The target is a HEAT repeat domain-containing protein from Bacillales, possibly one domain of it: MALYGEEFDLIQDTLVKFSNSEDENIRGIAILCYGDLARIYGNIDKNLVLPIVSKGLKDKSSFVKGHSNSALDDIKFFVK

The starting design is a 68-residue minibinder: SSSESERERELRILFLIRKFLRARARGSRRARRAAKRYLRAFLRSPEPSAALRALARRFLRILEEEEQ

Here is the predicted structure of the unmutated complex.
């Protein structure tokens, strides 16, 4: 793999923005999408994404915590 | 308020992204057909902004090209 489409950067940057939302549904779904992004592209910008997922693991929302756990598992499995 | 309208816009963008990513991650023809149907319906709606339309068109083009 090595080819990232222009959409990868656009999606990743957009998800960083949404992961900071005050709305737990937006934060949680954005974090869940990082897992899908990792699965599809086999890569992520770790400097942008790992702090967000780590913060999500400690989120007050059980929805966000659950999705953060799932995203971390996907990142560990699919990102080399 | 404007923050509620902005939240609704953000959810629409996020849902577009989720549909696109799920179709590509699953890789099934059924999932891709469902995502393309959603994207086409989205593009027929008069409410989405030009930016959201451009994003939806980009996603649709990618899914169509992957079928080649």
């Amino acid at each position: 793999m090595a080819l990232y489409g222009e959409e990868f950067d656009l999606i990743q940057d957009t998800l960083v923005k949404f992961s900071n939302s005050e709305d737990e549904n937006i934060r949680g779904i954005a974090i869940l999408c990082y897992g899908d992004l990792a699965r599809i592209y086999g890569n992520i910008d770790k400097n942008l994404v790992l702090p967000i997922v780590s913060k999500g693991l400690k989120d007050k929302s059980s929805f966000v915590k659950g999705h953060s756990n799932s995203a971390l598992d996907d990142i560990k499995f699919f990102v080399k | 308020s404007s923050s509620e309208s902005e939240r609704e816009r953000e959810l629409r963008i996020l849902f577009l992204i989720r549909k696109f990513l799920r179709a590509r991650a699953r890789g099934s023809r059924r999932a891709r057909r469902a995502a393309k149907r959603y994207l086409r319906a989205f593009l027929r709606s008069p409410e989405p902004s030009a930016a959201l339309r451009a994003l939806a068109r980009r996603f649709l083009r990618i899914l169509e090209e992957e079928e080649q």

The site is largely helical. Its hydrophobic surface runs from target Phe18, Ile26 and Ile29 through Cys33 to Ile11 and Ile40, flanked by acidic Glu6, Glu7, Asp23 and Asp36. The binder lays its first helix along this surface, with its third helix beside target Glu6, Glu7, Leu10 and Ile11. Below, residues belong to the binder unless assigned to the target.

All structures and binding outcomes here are computed predictions, not measurements.

## Variant 1: positions 24 and 59

It would seem that p.Arg24Ser + p.Phe59Ile leaves predicted affinity much lower than that of the starting design, our first incumbent. There, Arg24 forms a salt bridge with target Glu7, lies against target Ile40 and hydrogen-bonds to target Tyr41, while Phe59 covers target Ile11. Serine is probably too short to do arginine's work, but the variant has no reliable docked structure to check.

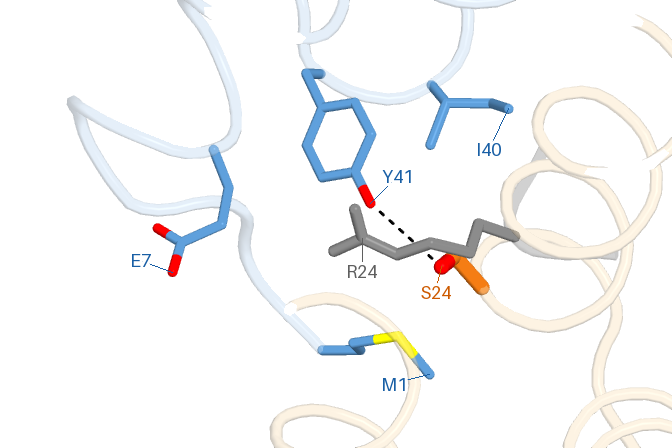
The p.Arg24Ser replacement near target Glu7, Ile40 and Tyr41, with the old side chain gray, the new one orange and target residues blue. These views use one predicted model apiece and draw its polar contacts as dashes; a bond that most other predictions lack is treated as absent in the text.

## Variant 2: positions 7, 58 and 62

After p.Arg7Glu + p.Arg58His + p.Ile62Glu, the binder is predicted to show a large loss in affinity relative to the incumbent. Arg7 and Arg58 normally pair with target Asp23 and Glu6, and Ile62 rests on target Glu7. The variant cannot be placed with confidence. Charge is a plausible cause, since both arginines go and glutamates arrive where the target is acidic.

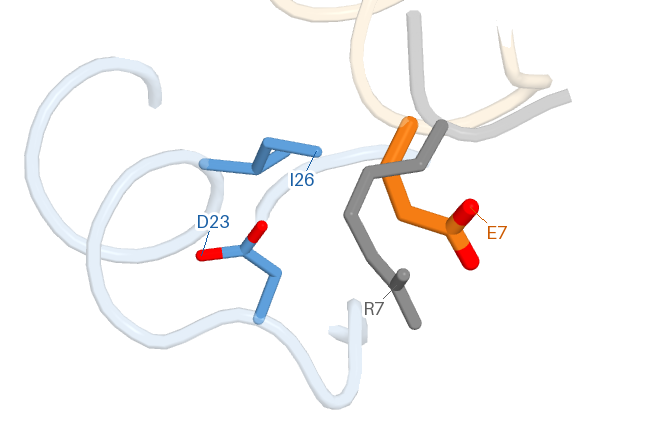
The p.Arg7Glu replacement beside target Asp23 and Ile26.

## Variant 3: positions 14, 18 and 22

The p.Leu14Arg + p.Arg18Gln + p.Arg22Gln variant is expected to bind far more weakly than the incumbent. Leu14 sits among target Phe18, Ile26, Ile29 and Ala30, Arg18 lies on target Cys33, and Arg22 only grazes target Asp36. No dependable binding geometry emerges. I suspect the charge introduced into the hydrophobic pocket at position 14, though the glutamines may contribute.

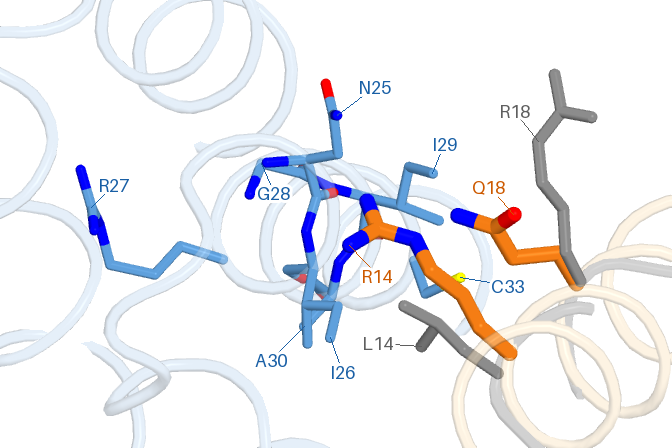
The p.Leu14Arg + p.Arg18Gln replacements, superimposed on the earlier design's pose, near target Ile26, Ile29, Ala30 and Cys33.

## Variant 4: positions 10, 13 and 24

It would seem that p.Glu10Tyr + p.Ile13Phe + p.Arg24Ile leaves modelled affinity much lower. Both aromatics keep their predecessors' contact with target Phe18, and Tyr10 adds target Ile26. Ile24, however, merely brushes target Tyr41, giving up the salt bridge and hydrogen bond. Ile17 and Leu21 lose packing too, so the helix may be seated less well despite a new bridge from Arg18 to target Asp36.

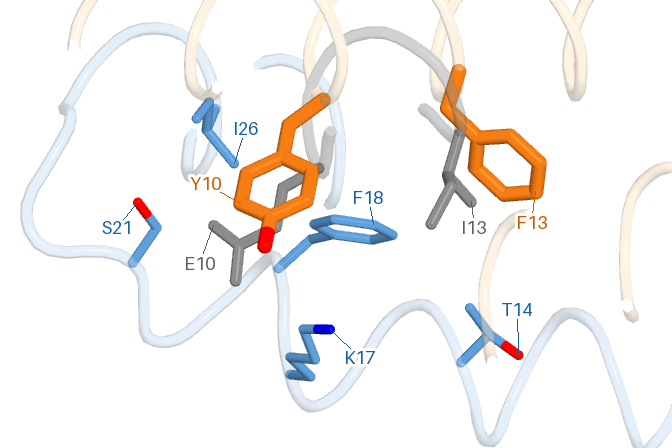
The p.Glu10Tyr + p.Ile13Phe replacements around target Phe18 and Ile26.

## Variant 5: positions 10, 14 and 59

After p.Glu10Asp + p.Leu14Val + p.Phe59Leu, the binder shows a predicted gain in affinity and becomes the incumbent. Asp10 stays on target Phe18. Val14 holds target Ile29 and Ala30 but releases Phe18 and Ile26, and Leu59 shifts from target Ile11 to Glu7. Meanwhile Ile17 reaches target Leu15 and Cys33, and Arg18 reaches target Ile29. Three smaller side chains may together let the helices settle closer.

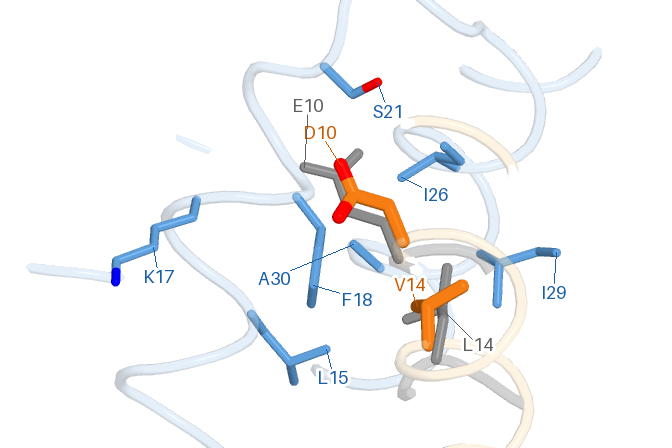
The p.Leu14Val + p.Glu10Asp replacements near target Phe18, Ile26, Ile29 and Ala30.

## Variant 6: positions 11 and 21

The p.Leu11Lys + p.Leu21Ser variant should, by prediction, bind more weakly than the incumbent. Lys11 keeps the contact with target Ile26 and adds a salt bridge to target Asp23. Ser21 hydrogen-bonds to target Asp36 but abandons target Cys33 and Ile40, which leucine covers. The new polar bonds, which must compete with water, apparently do not repay the lost hydrophobic burial.

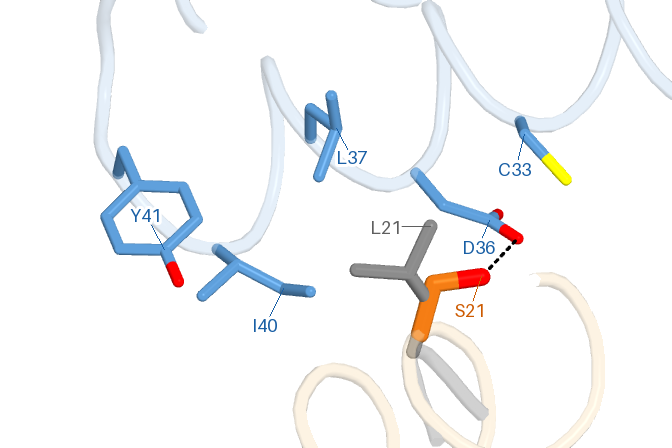
The p.Leu21Ser replacement among target Cys33, Asp36 and Ile40.

## Variant 7: positions 14, 18 and 58

It would seem that p.Val14Phe + p.Arg18Leu + p.Arg58Ala leaves predicted affinity far lower. Phe14 regains target Phe18 and Ile26, while Leu18 keeps target Ile29 but loses Cys33. Ala58 cannot bridge to target Glu6, and the unchanged Arg24 loses its bonds to target Glu7 and Tyr41. Perhaps the bulky ring shifts the helix, though removing Arg58 could matter as much.

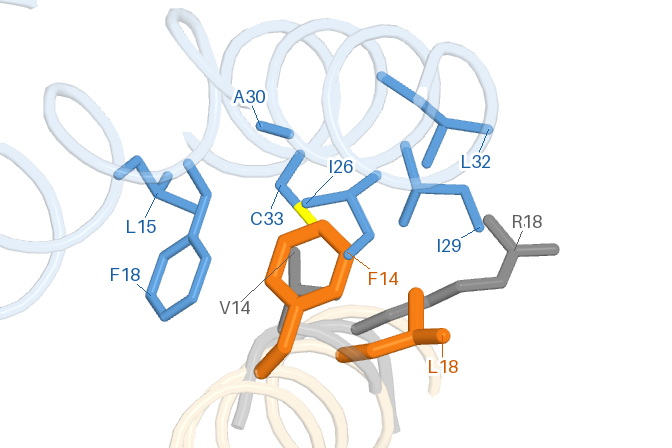
The p.Val14Phe + p.Arg18Leu replacements near target Phe18, Ile26, Ile29 and Cys33.

## Variant 8: positions 18, 20 and 24

After p.Arg18Tyr + p.Phe20Trp + p.Arg24Trp, the binder is expected to suffer a large loss in affinity. Tyr18 adds target Leu32 to its neighbours. Trp20 leaves target Ile11 for Leu3, and Trp24 lies on target Met1 and Ile40 without arginine's polar bonds. Arg22 gains a bridge to target Asp36, but Arg58 loses its own to target Glu6. Aromatic bulk seems a poor substitute for charge pairing here.

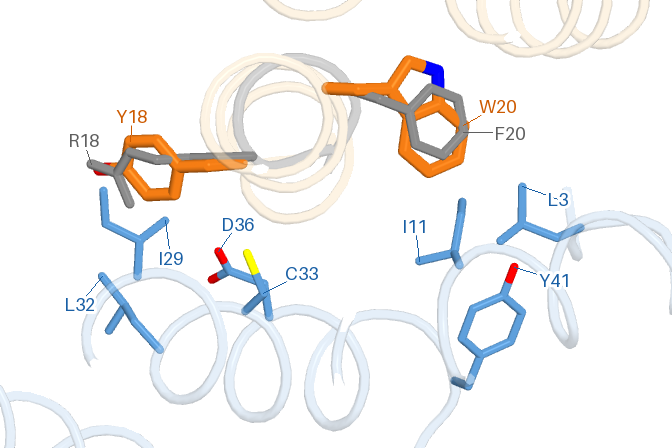
The p.Arg18Tyr + p.Phe20Trp replacements near target Leu3, Ile11, Ile29, Leu32 and Cys33.

## Variant 9: positions 11, 17 and 58

The p.Leu11Pro + p.Ile17Asn + p.Arg58Ala variant is predicted to bind much more weakly than the incumbent. Its placement is uncertain, and each replacement is suspect. Proline may distort the helix where Leu11 meets target Ile26. Asparagine puts a polar amide where Ile17 contacts target Thr14, Leu15 and Cys33, and alanine removes the partner of target Glu6.

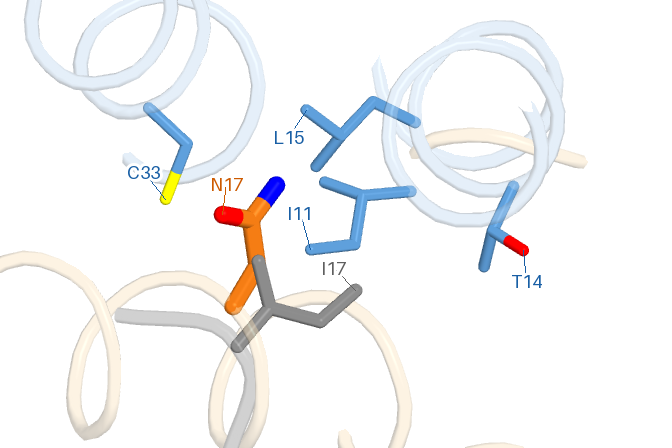
The p.Ile17Asn replacement, superimposed on the earlier design's pose, near target Thr14, Leu15 and Cys33.

## Variant 10: positions 11 and 62

It would seem that p.Leu11Phe + p.Ile62Arg leaves predicted affinity higher, and this variant takes over as incumbent. Phe11 spans target Ile26 and Ile29, where leucine reaches only the first. Arg62 still lies against target Glu7 but now forms a salt bridge with it, and Phe20 also meets that glutamate. Both replacements suit their surroundings, and their contributions cannot be separated.

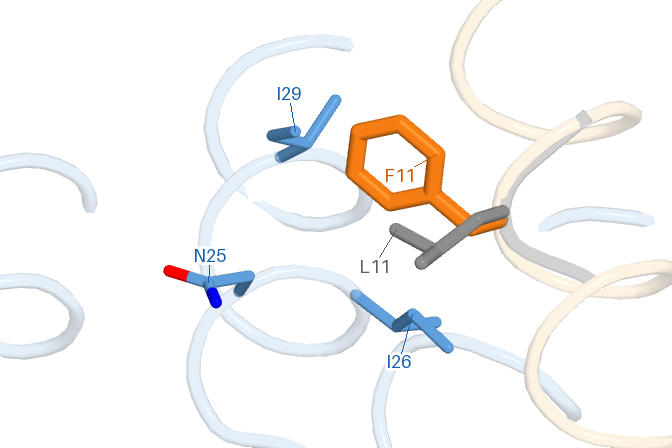
The p.Leu11Phe replacement beside target Asn25, Ile26 and Ile29.

## Variant 11: positions 25 and 36

After p.Ala25Gly + p.Lys36Met, the binder shows roughly the same computed affinity as the incumbent, which stays. Ala25 rests on target Ile40, whereas glycine only skims target Arg39 and Ile40. Position 36, in the second helix, has no lasting target contact with either side chain. The alanine's methyl group seems to contribute little.

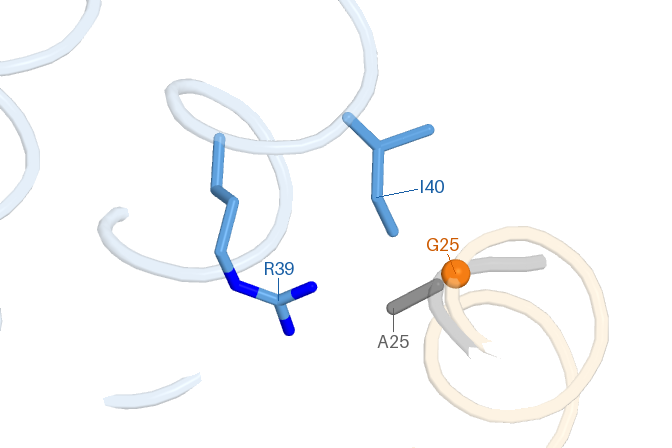
The p.Ala25Gly replacement next to target Arg39 and Ile40.

## Variant 12: positions 16, 18 and 47

The p.Leu16Ser + p.Arg18Asn + p.Glu47Phe variant is expected to bind more strongly and becomes the incumbent. Positions 16 and 47 make no steady target contact before or after. Arg18, which by now bridges to target Asp36 and lies on target Ile29 and Cys33, gives way to an asparagine that hardly touches them. Leu52 gains target Phe18, while Ile17 loses target Thr14. These contacts do not explain the improvement.

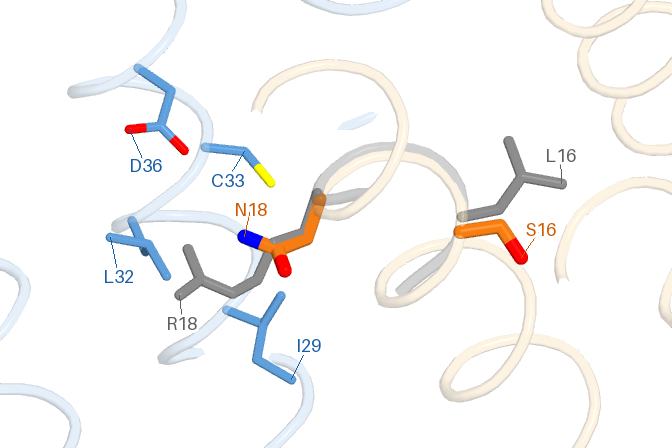
The p.Arg18Asn + p.Leu16Ser replacements, with target Ile29, Leu32, Cys33 and Asp36.

## Variant 13: positions 21, 52 and 62

It would seem that p.Leu21Asp + p.Leu52Glu + p.Arg62Glu leaves modelled affinity far lower. In the incumbent, Leu21 nestles among target Cys33, Asp36, Leu37 and Ile40, Leu52 covers target Phe18, and Arg62 pairs with target Glu7. No convincing complex is found for the variant. Its carboxylates would probably be costly to bury, and repelled by target Asp36 and Glu7.

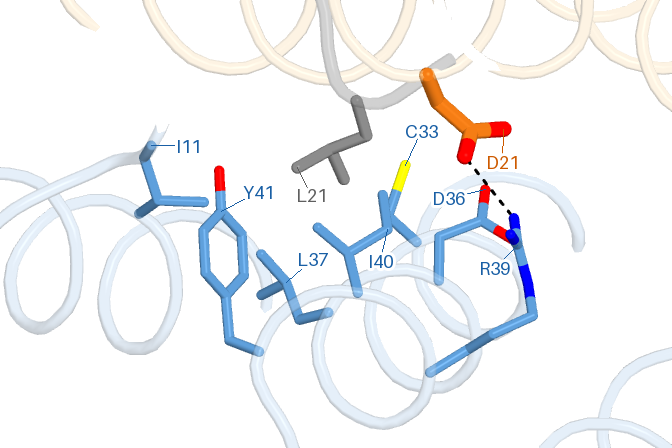
The p.Leu21Asp replacement among target Cys33, Asp36, Leu37 and Ile40.

## Variant 14: positions 7, 24 and 62

After p.Arg7His + p.Arg24Val + p.Arg62Lys, the binder shows a predicted loss in affinity. His7 gives up target Asp23 and only grazes target Ile26. Val24 keeps target Ile40 but neither polar bond. Lys62 lies against target Leu3 and Glu7 without forming a salt bridge, despite its charge. Losing these ion pairs together is the likely cost.

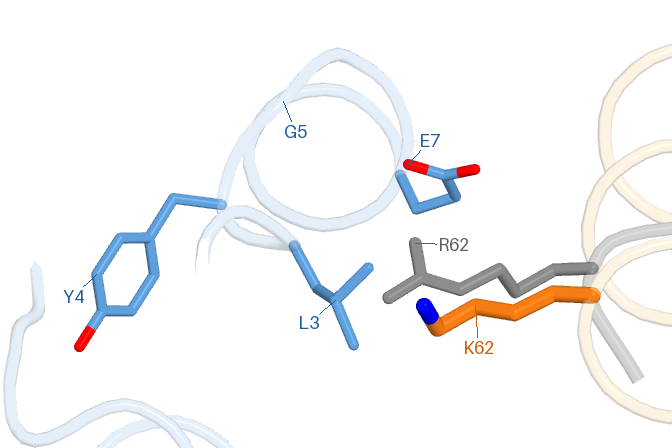
The p.Arg62Lys replacement near target Leu3 and Glu7.

## Variant 15: positions 24, 59 and 62

The p.Arg24Tyr + p.Leu59Tyr + p.Arg62Tyr variant is predicted to bind far more weakly than the incumbent. All three positions let go of target Glu7, leaving Tyr24 on target Ile40, Tyr59 on target Ile11 and Tyr62 on target Met1. Phe20, Leu52 and Leu55 also lose packing. Neutral rings apparently cannot replace the arginines around that carboxylate.

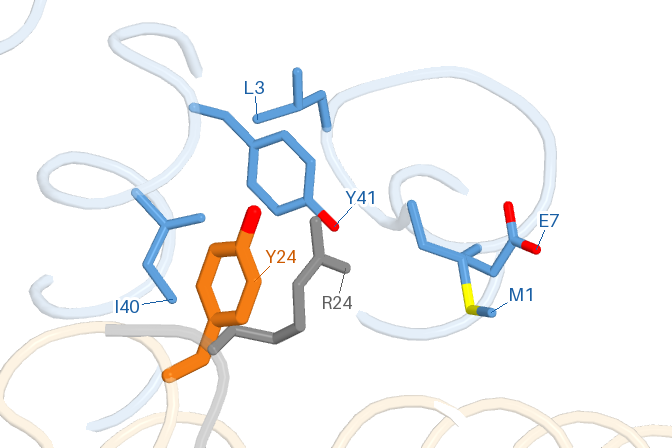
The p.Arg24Tyr replacement near target Glu7, Ile40 and Tyr41.

## Variant 16: positions 9 and 11

It would seem that p.Arg9Lys + p.Phe11Ile leaves predicted affinity lower. Arg9 sits near the like-charged target Lys17, whereas Lys9 makes no steady contact, which should be harmless. Ile11 in the binder keeps only target Ile26 from phenylalanine's patch of Asn25, Ile26 and Ile29. Although Phe15 picks up target Ile29, Val14 loses target Ile26 and Ala30. The missing ring is the likelier cause.

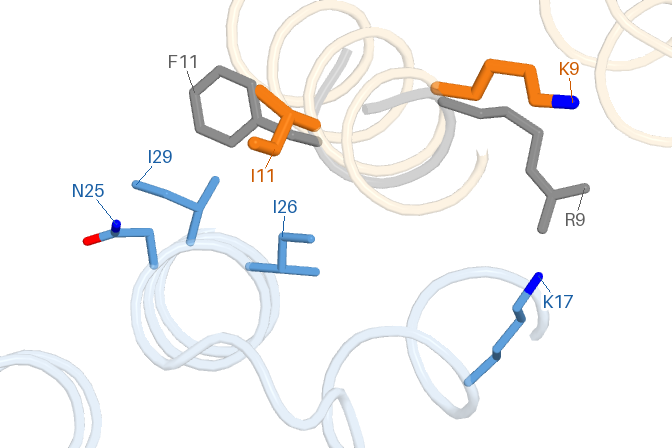
The p.Phe11Ile + p.Arg9Lys replacements near target Lys17, Asn25, Ile26 and Ile29.

## The final design

The best design overall is variant 12: SSSESERERDFRIVFSINKFLRARARGSRRARRAAKRYLRAFLRSPFPSAALRALARRLLRRLEEEEQ

It carries p.Glu10Asp + p.Leu11Phe + p.Leu14Val + p.Leu16Ser + p.Arg18Asn + p.Glu47Phe + p.Phe59Leu + p.Ile62Arg. Its interface is modelled with confidence, and its predicted binding is far stronger than the starting design's.

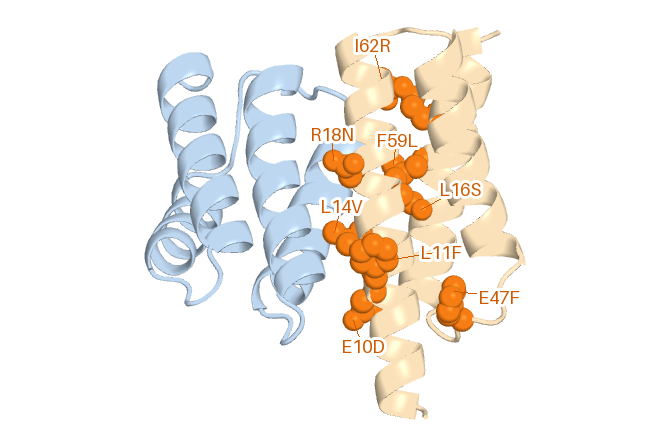
The final complex, with the target pale blue, the binder pale orange and side chains that differ from the start as orange spheres.

## What the target wants

The predictions favor a hydrophobic face on the first helix, though no replacement is tested alone. Phe11 covers target Ile26 and Ile29, and a compact Val14 fits among target Phe18, Ile26, Ile29 and Ala30. Ile17, Phe20 and Leu21 continue the face across target Leu15, Ile11, Cys33, Leu37 and Ile40. From the third helix, Leu52, Leu55 and Leu59 add packing on target Phe18, Leu10 and Ile11.

Around this face they favor arginines that meet the target's acids: Arg7 for target Asp23, Arg58 for target Glu6, and Arg24 and Arg62 for target Glu7. Every variant that replaces Arg24 or Arg58 is predicted to bind more weakly. The salt bridge from position 18 appears dispensable, and position 25 tolerates glycine.

The predictions argue against polar or charged residues at 14, 17 and 21, proline in the first helix, acids facing the target's acids, and large aromatics crowded around target Glu7.